# A helical minibinder for a Spirochaetota DUF4878 protein

Target, a DUF4878 domain-containing protein from a Spirochaetota bacterium: MRILIYCAILLIGFTSCQPSKPLTPQEAFNALKDAYTHNNMQNVAALLSTNSKKRIATVIHNLQSMNKAQLSAFAQYYGISSDSIKTMNIPEYLLLQKKIAATRGDDVLLTALSQPIAQVTIAQSKATVQLYNGMSLIFVKEGPYWYFEYE

Starting binder, 71 residues: NFELKPLIDYIYPIIHYVIKYAEEYGDEDLAERARELLAKLEGTSDEAVIKEIDKQANEQLEELVRIIAAN

Here is the predicted structure of the unmutated complex.
Amino acid sequence: MRILIYCAILLIGFTSCQPSKPLTPQEAFNALKDAYTHNNMQNVAALLSTNSKKRIATVIHNLQSMNKAQLSAFAQYYGISSDSIKTMNIPEYLLLQKKIAATRGDDVLLTALSQPIAQVTIAQSKATVQLYNGMSLIFVKEGPYWYFEYE
Amino acid sequence: NFELKPLIDYIYPIIHYVIKYAEEYGDEDLAERARELLAKLEGTSDEAVIKEIDKQANEQLEELVRIIAAN
Repeated sequence: MRILIYCAILLIGFTSCQPSKPLTPQEAFNALKDAYTHNNMQNVAALLSTNSKKRIATVIHNLQSMNKAQLSAFAQYYGISSDSIKTMNIPEYLLLQKKIAATRGDDVLLTALSQPIAQVTIAQSKATVQLYNGMSLIFVKEGPYWYFEYE
Repeated sequence: NFELKPLIDYIYPIIHYVIKYAEEYGDEDLAERARELLAKLEGTSDEAVIKEIDKQANEQLEELVRIIAAN
């Protein structure tokens, strides 16, 4: 009886994680802030531009091309398994970036997302979200929705 | 610089790995060279310098692998 209760609770948890697609750069910023600050990397990945996903896929490929010594050094330093790198997908890469930030004490994206928006400038399909600390984040329009240009 | 950041994130593990195991295997010359390379990495934002550090870090890693294999 108690095992069935645990299974039901897990299933309910899985169905609650779908974000609305952002119609404005401000909505994209707020959705990204919420997903990133809660380590919901599935939702972060869903908020990335097509170009960003291509660049991340290239980085993942380069990590998977490391030789044995390089891989051992990388995995040991960041406290991850070498096997996780071999099968890495985009949400797992984004979580790795948080671990790297924690190890090196510098999560630049979290700092930016923690700032109030100072100004949004839109030119065609590109939005620059300027923040009060002087940082900027770039969003791009793909169809009717806005996505983060991960850099 | 996003292009440069993945490179820096890759170099740090290599240098720290060389320091740790060069010390463990008693190769103080290699350990000292790796510590100097770390200080150089921490003191620069120049892309050309960082790319040279990457090259040197990997050369030191290869040297370390040969030392480990010999023991």

The site was largely helical. The binder's first helix lay against target A73, F74, Y77 and Y78, reaching Q76 on one side and Q97, I100 and R104 on the other. Its third helix met target A69 and Q70.

All structures and effects on binding here were computed, not measured. Mutations always refer to the binder, and each variant was built on the baseline, the best design up to that point.

## The first helix and the target's aromatic patch

The first variant combined I8V, Y17E and Y21H. I8 had grazed target R104, Y17 had packed against target S72, A73 and Q76, and Y21 had hydrogen-bonded to Q76. With these mutations in place, predicted binding was far weaker than for the baseline. No reliable pose emerged, possibly because both tyrosine contacts were disturbed at once.

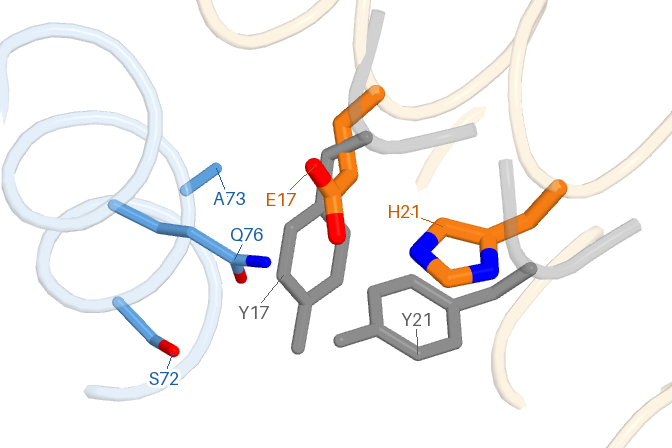
Y17E and Y21H beside target S72, A73 and Q76, with old side chains gray, new ones orange and target residues blue. Dashes in these pictures mark polar contacts in a single prediction; the description keeps to bonds found in a majority of the models.

Next came K5R, D9N and Y10L. K5 had hydrogen-bonded to target Q97, D9 had met target Y78, I100 and R104, and Y10 had touched target M66 and Q70. Predicted binding improved, making this the baseline. R5 formed a salt bridge with target D106. N9 exchanged a salt bridge to R104 for hydrogen bonds to R104 and Q97, while L10 packed on target L63 and F74. Leucine plausibly suited those nonpolar neighbors, though credit was shared.

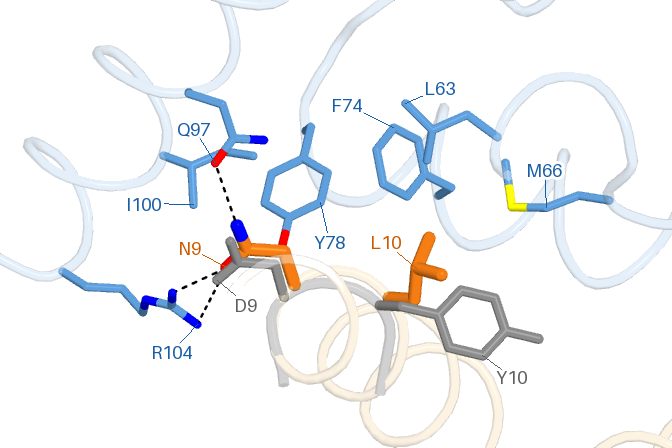
D9N and Y10L with target L63, M66, F74, Y78, Q97, I100 and R104.

P6N, Y17R and L41F replaced a proline resting on target V59, the tyrosine over target S72, A73 and Q76, and a leucine without steady target contact. The variant was classed as sharply lowering predicted affinity. It could not be placed confidently, and a charge at position 17 may have suited that uncharged surface poorly.

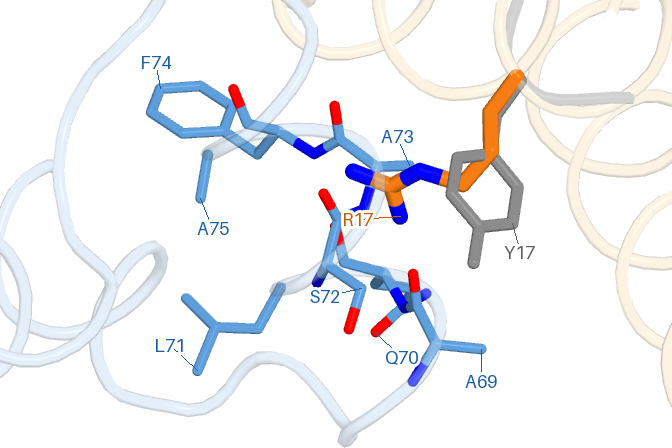
Y17R laid onto the baseline pose, beside target A69 through A75.

E3Q, P13N and Y21N followed. E3 had brushed target R55, P13 had nestled among target A73, F74, Y77 and Y78, and Y21 had bonded to target Q76. Against the baseline, the variant lost heavily on predicted affinity. Its pose was uncertain; a polar amide may have fitted badly among the rings.

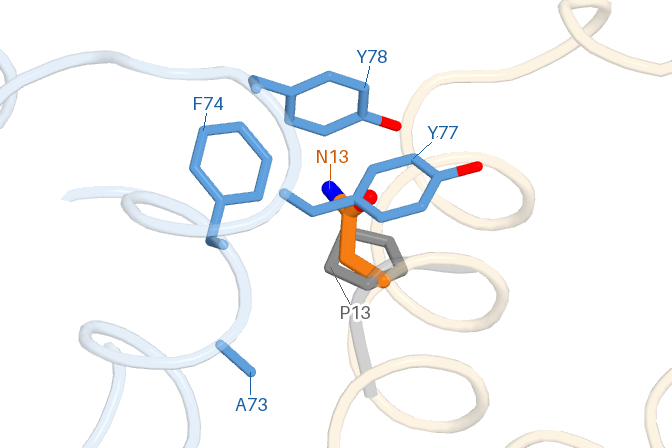
P13N laid onto the baseline pose, with target A73, F74, Y77 and Y78.

P13R, K20N and L61V changed the same proline, a lysine skimming target Q76, and a leucine packed on target A69 and Q70. For predicted binding, the set was strongly detrimental. No convincing complex formed, and arginine probably needed more room than position 13 offered.

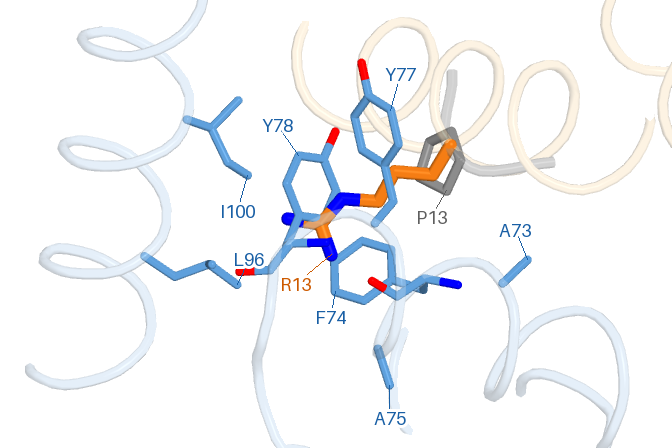
P13R laid onto the baseline pose, near target F74, Y77, Y78, L96 and I100.

## Around target Q97 and R104

I8R, N9D and K20H altered two light contacts, with target R104 and Q76, and the asparagine touching target Y78, Q97, I100 and R104. In short, binding was predicted to be worse. D9 regained its salt bridge but lost Q97 and I100, R8 found no steady partner, and H20 still only grazed Q76. Binder F2 gained contacts elsewhere. Asparagine's ability to both donate and accept hydrogen bonds may have mattered more than charge pairing.

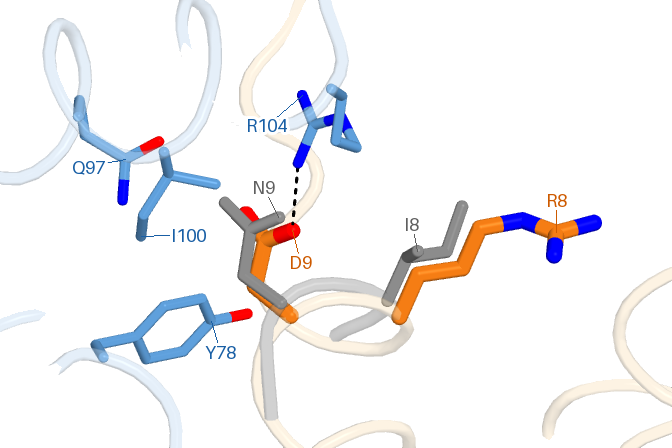
N9D and I8R with target Y78, Q97, I100 and R104.

N1W, I8D and Y21R replaced residues that had brushed target E151, brushed target R104 and bonded to target Q76, respectively. With them in place, modelled binding was about the same, and the baseline stayed. The binder shifted: W1 reached target M135, D8 met target V59, N62 and L63, and R21 had no steady contact. These gains apparently offset N9's lost bonds to target Y78 and Q97.

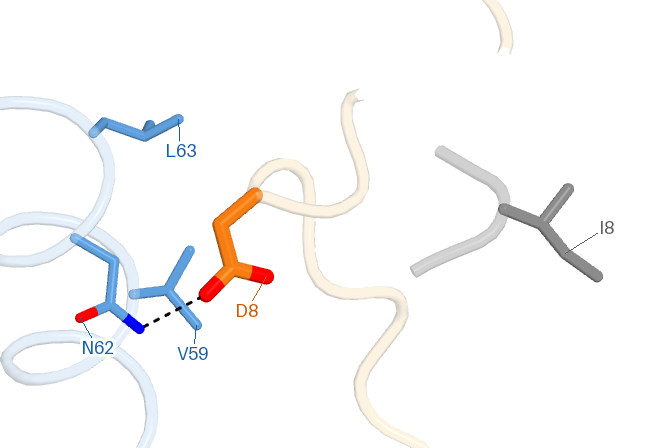
I8D with target V59, N62 and L63, the old binder laid onto the new pose.

P6I, L10V and P13Q changed the residues packed on target V59, on target L63 and F74, and on the aromatic patch. Predicted binding deteriorated steeply. With no dependable pose, the cause was unclear, but valine may have been too short and glutamine too large.

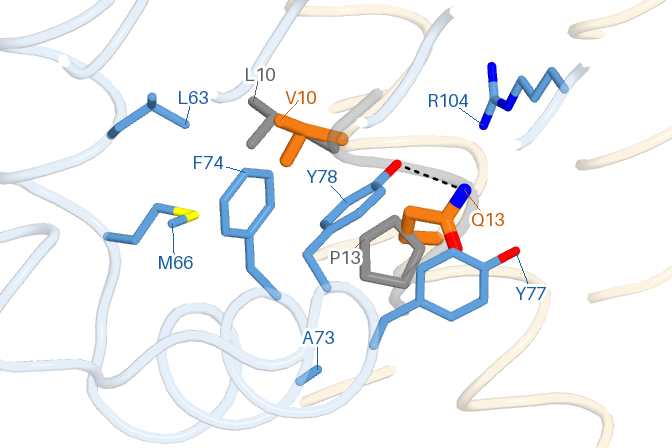
P13Q and L10V with target L63, M66, A73, F74, Y77, Y78 and R104.

N9V, Y21K and L61M replaced the partner of target Y78, Q97 and R104, the tyrosine at target Q76, and the leucine on target A69 and Q70. The variant was rated as greatly reducing predicted affinity. It found no secure placement. Valine's side chain cannot hydrogen-bond as asparagine's did, which may have contributed.

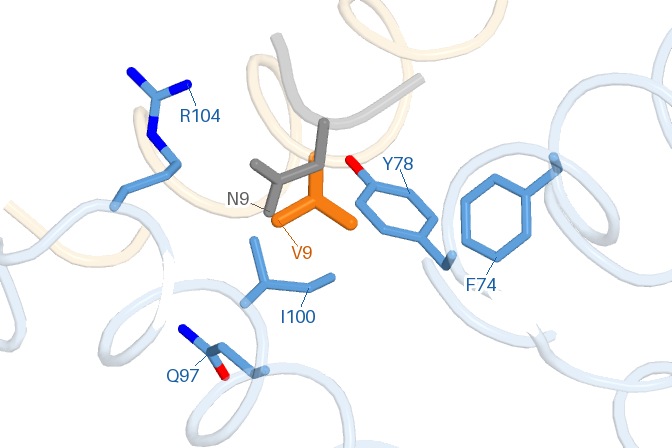
N9V with target F74, Y78, Q97, I100 and R104.

## Along target A69 to Y78

P13A, Y17M and L61M changed the residues on the aromatic patch, on target S72, A73 and Q76, and on target A69 and Q70. The variant tied with the baseline on predicted affinity and was not kept. In a shifted pose, A13 met target F74, Y78 and I100, M17 covered A73, F74 and Y77, and M61 touched target M66 and Q70. Binder Y21 lost its bond to Q76. Nonpolar packing seemed able to rearrange here without a net cost.

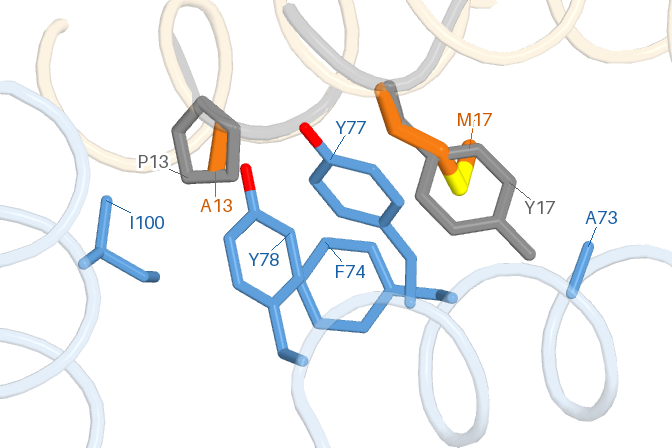
P13A and Y17M with target A73, F74, Y77, Y78 and I100, the old binder laid onto the new pose.

L10M, P13A and Y17Q revisited positions 13 and 17, along with the leucine on target L63 and F74. For predicted binding the combination was neutral, leaving the baseline unchanged. M10 packed on target M66, A13 stayed against the three rings, and Q17 touched target A73 and Y77 while bonding to Q76. A small residue at 13 and an uncharged one at 17 again appeared acceptable.

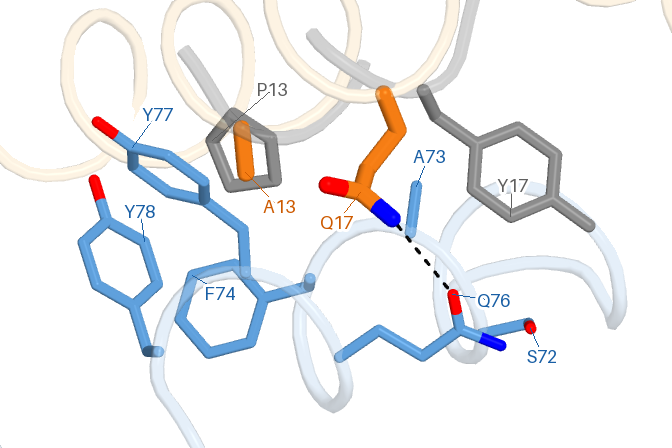
P13A and Y17Q with target S72, A73, F74, Q76, Y77 and Y78.

L10F, Y21A and L61G changed that same leucine, the hydrogen-bond partner of target Q76, and the contact with target A69 and Q70. The upshot was much worse predicted binding. No pose was trustworthy, perhaps because two contacting side chains had been cut away.

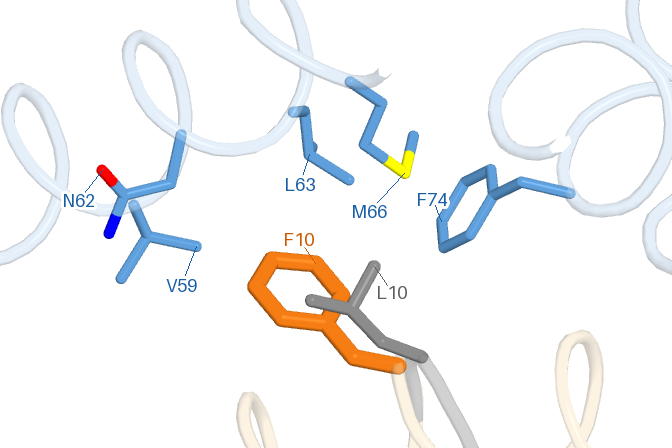
L10F with target V59, N62, L63, M66 and F74.

P6N, Y12K and P13G replaced residues packed on target V59, on target Y77 and R104, and on the aromatic patch. With these in place, predicted binding was stronger, and the variant became the baseline. N6 kept V59, G13 touched the patch only lightly, and K12 sat near the like-charged R104. Those contacts hardly explained the gain, but binder F2 now packed on target I56, V59 and Y150. Removing two prolines may have let the helix settle differently. P6N had also appeared in the poorly ranked Y17R variant, so it was evidently not harmful in every setting.

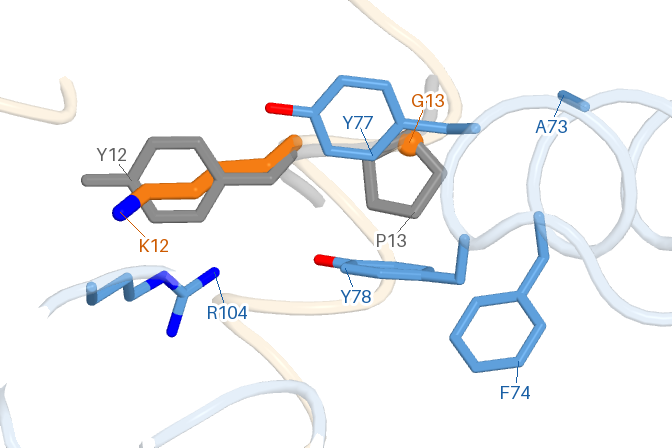
P13G and Y12K with target A73, F74, Y77, Y78 and R104.

## The binder's N-terminal end and target R55 to M66

F2Y, N6W and H16R came next. F2 had packed on target R55, I56, V59, Y150 and E151, N6 on V59, and H16 on target Y77. Predicted binding fell far below the baseline. The pose was unresolved; added bulk at positions 2 and 6 may have crowded V59.

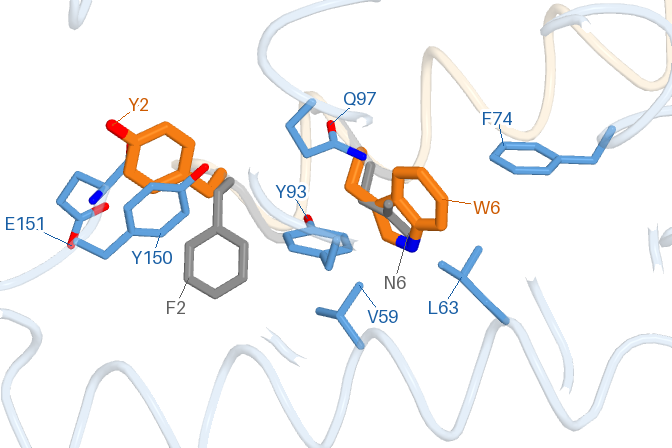
F2Y and N6W laid onto the baseline pose, near target V59, L63, F74, Y93, Q97, Y150 and E151.

L10F, K12S and N58S changed the leucine now on target L63, M66 and F74, the lysine near target R104, and a hydrogen-bond partner of target Q70. The variant was judged to lower predicted affinity severely. It lacked a credible pose, like the earlier L10F variant, hinting that a rigid ring fitted poorly here.

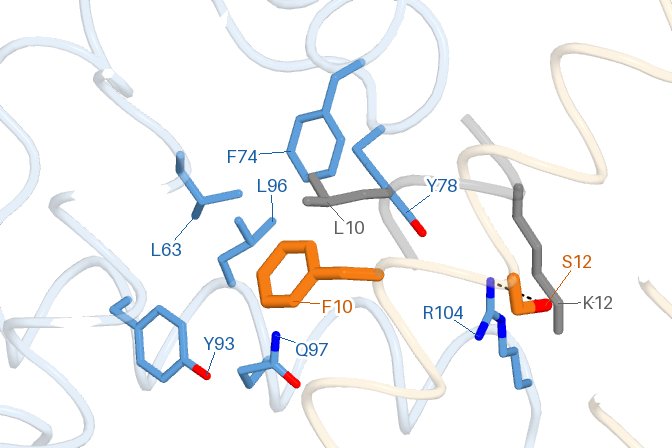
L10F and K12S with target L63, F74, Y78, Y93, L96, Q97 and R104.

E3Q, L10P and K12V altered those same positions 10 and 12, plus a glutamate now salt-bridged to target R55. Against the baseline, the variant lost badly on predicted affinity. P10 kept L63 and F74 and V12 reached target Y77, but the salt bridge vanished and the binder shifted, pulling F2 off target R55, I56 and V59. A proline within the helix may have distorted it.

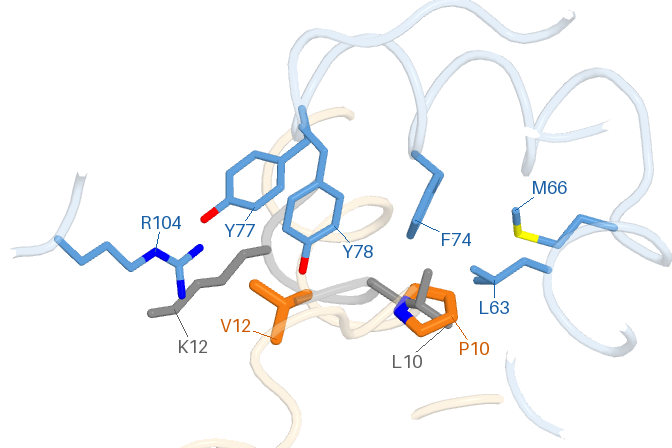
L10P and K12V with target L63, M66, F74, Y77, Y78 and R104.

F2I, L10K and R66A changed the phenylalanine around target I56 and V59, the leucine on target L63, M66 and F74, and a binder arginine without steady contact. For predicted binding they were beneficial, and they were carried forward. I2 kept most of its neighbors, trading target E151 for Y93, while A66 stayed clear of the target. K10 retained the leucine's packing and hydrogen-bonded to target N62, as binder N6 now did too. Lysine's hydrocarbon stem and polar tip plausibly suited this mixed surface.

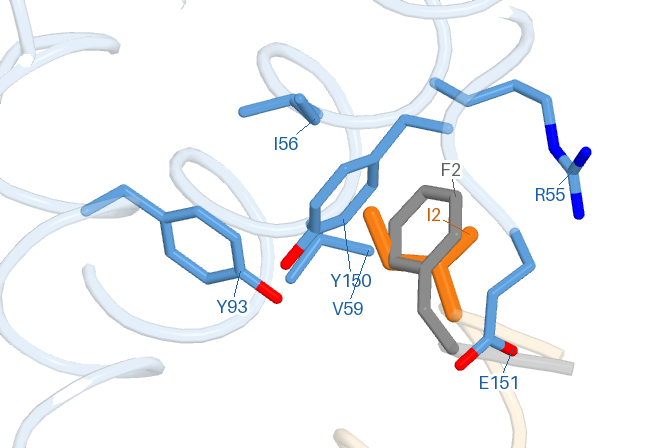
F2I with target R55, I56, V59, Y93, Y150 and E151.

N6H, N9S and L61F replaced the asparagines bonded to target N62 and to target Y78 and Q97, and the leucine on target A69 and Q70. In brief, much weaker binding was predicted. No firm pose appeared, possibly because both asparagines' hydrogen bonds were disrupted.

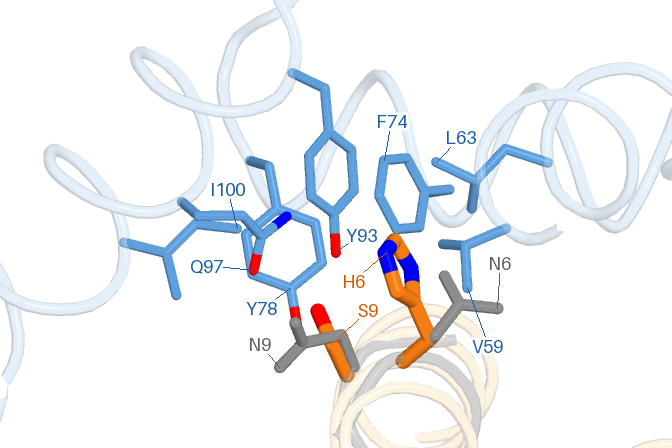
N9S and N6H laid onto the baseline pose, near target V59, L63, F74, Y78, Y93, Q97 and I100.

## What the target favors

The best design was the F2I, L10K, R66A variant, which also retained K5R, P6N, D9N, Y12K and P13G. It had a confidently modelled interface and far better predicted binding than the start.

Final binder: NIELRNLINKIKGIIHYVIKYAEEYGDEDLAERARELLAKLEGTSDEAVIKEIDKQANEQLEELVAIIAAN

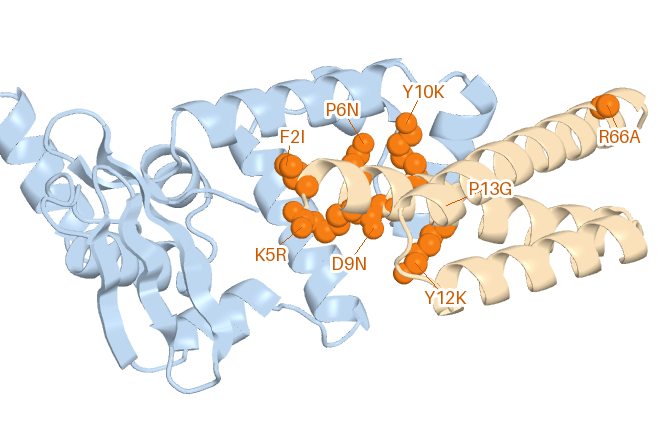
The final complex, with the target pale blue, the binder pale orange and side chains that differ from the start as orange spheres.

No mutation was tested alone, so these preferences are inferences. The predictions favored a hydrophobic residue at binder position 2 against target I56, V59 and Y150, with glutamate at 3 beside target R55. They favored asparagine at 6 and 9, bonding to target N62 and to Y78 and Q97. Position 10 suited a long, flexible side chain across target L63, M66 and F74, while 13 suited glycine, alanine or proline. Binder Y17, Y21, N58 and L61 held the edge from target A69 to Q76, though 17 also tolerated methionine or glutamine.

The predictions argued against larger or polar side chains at 13, charges at 17, bulk at 6, replacing asparagine at 9, and phenylalanine, valine or proline at 10.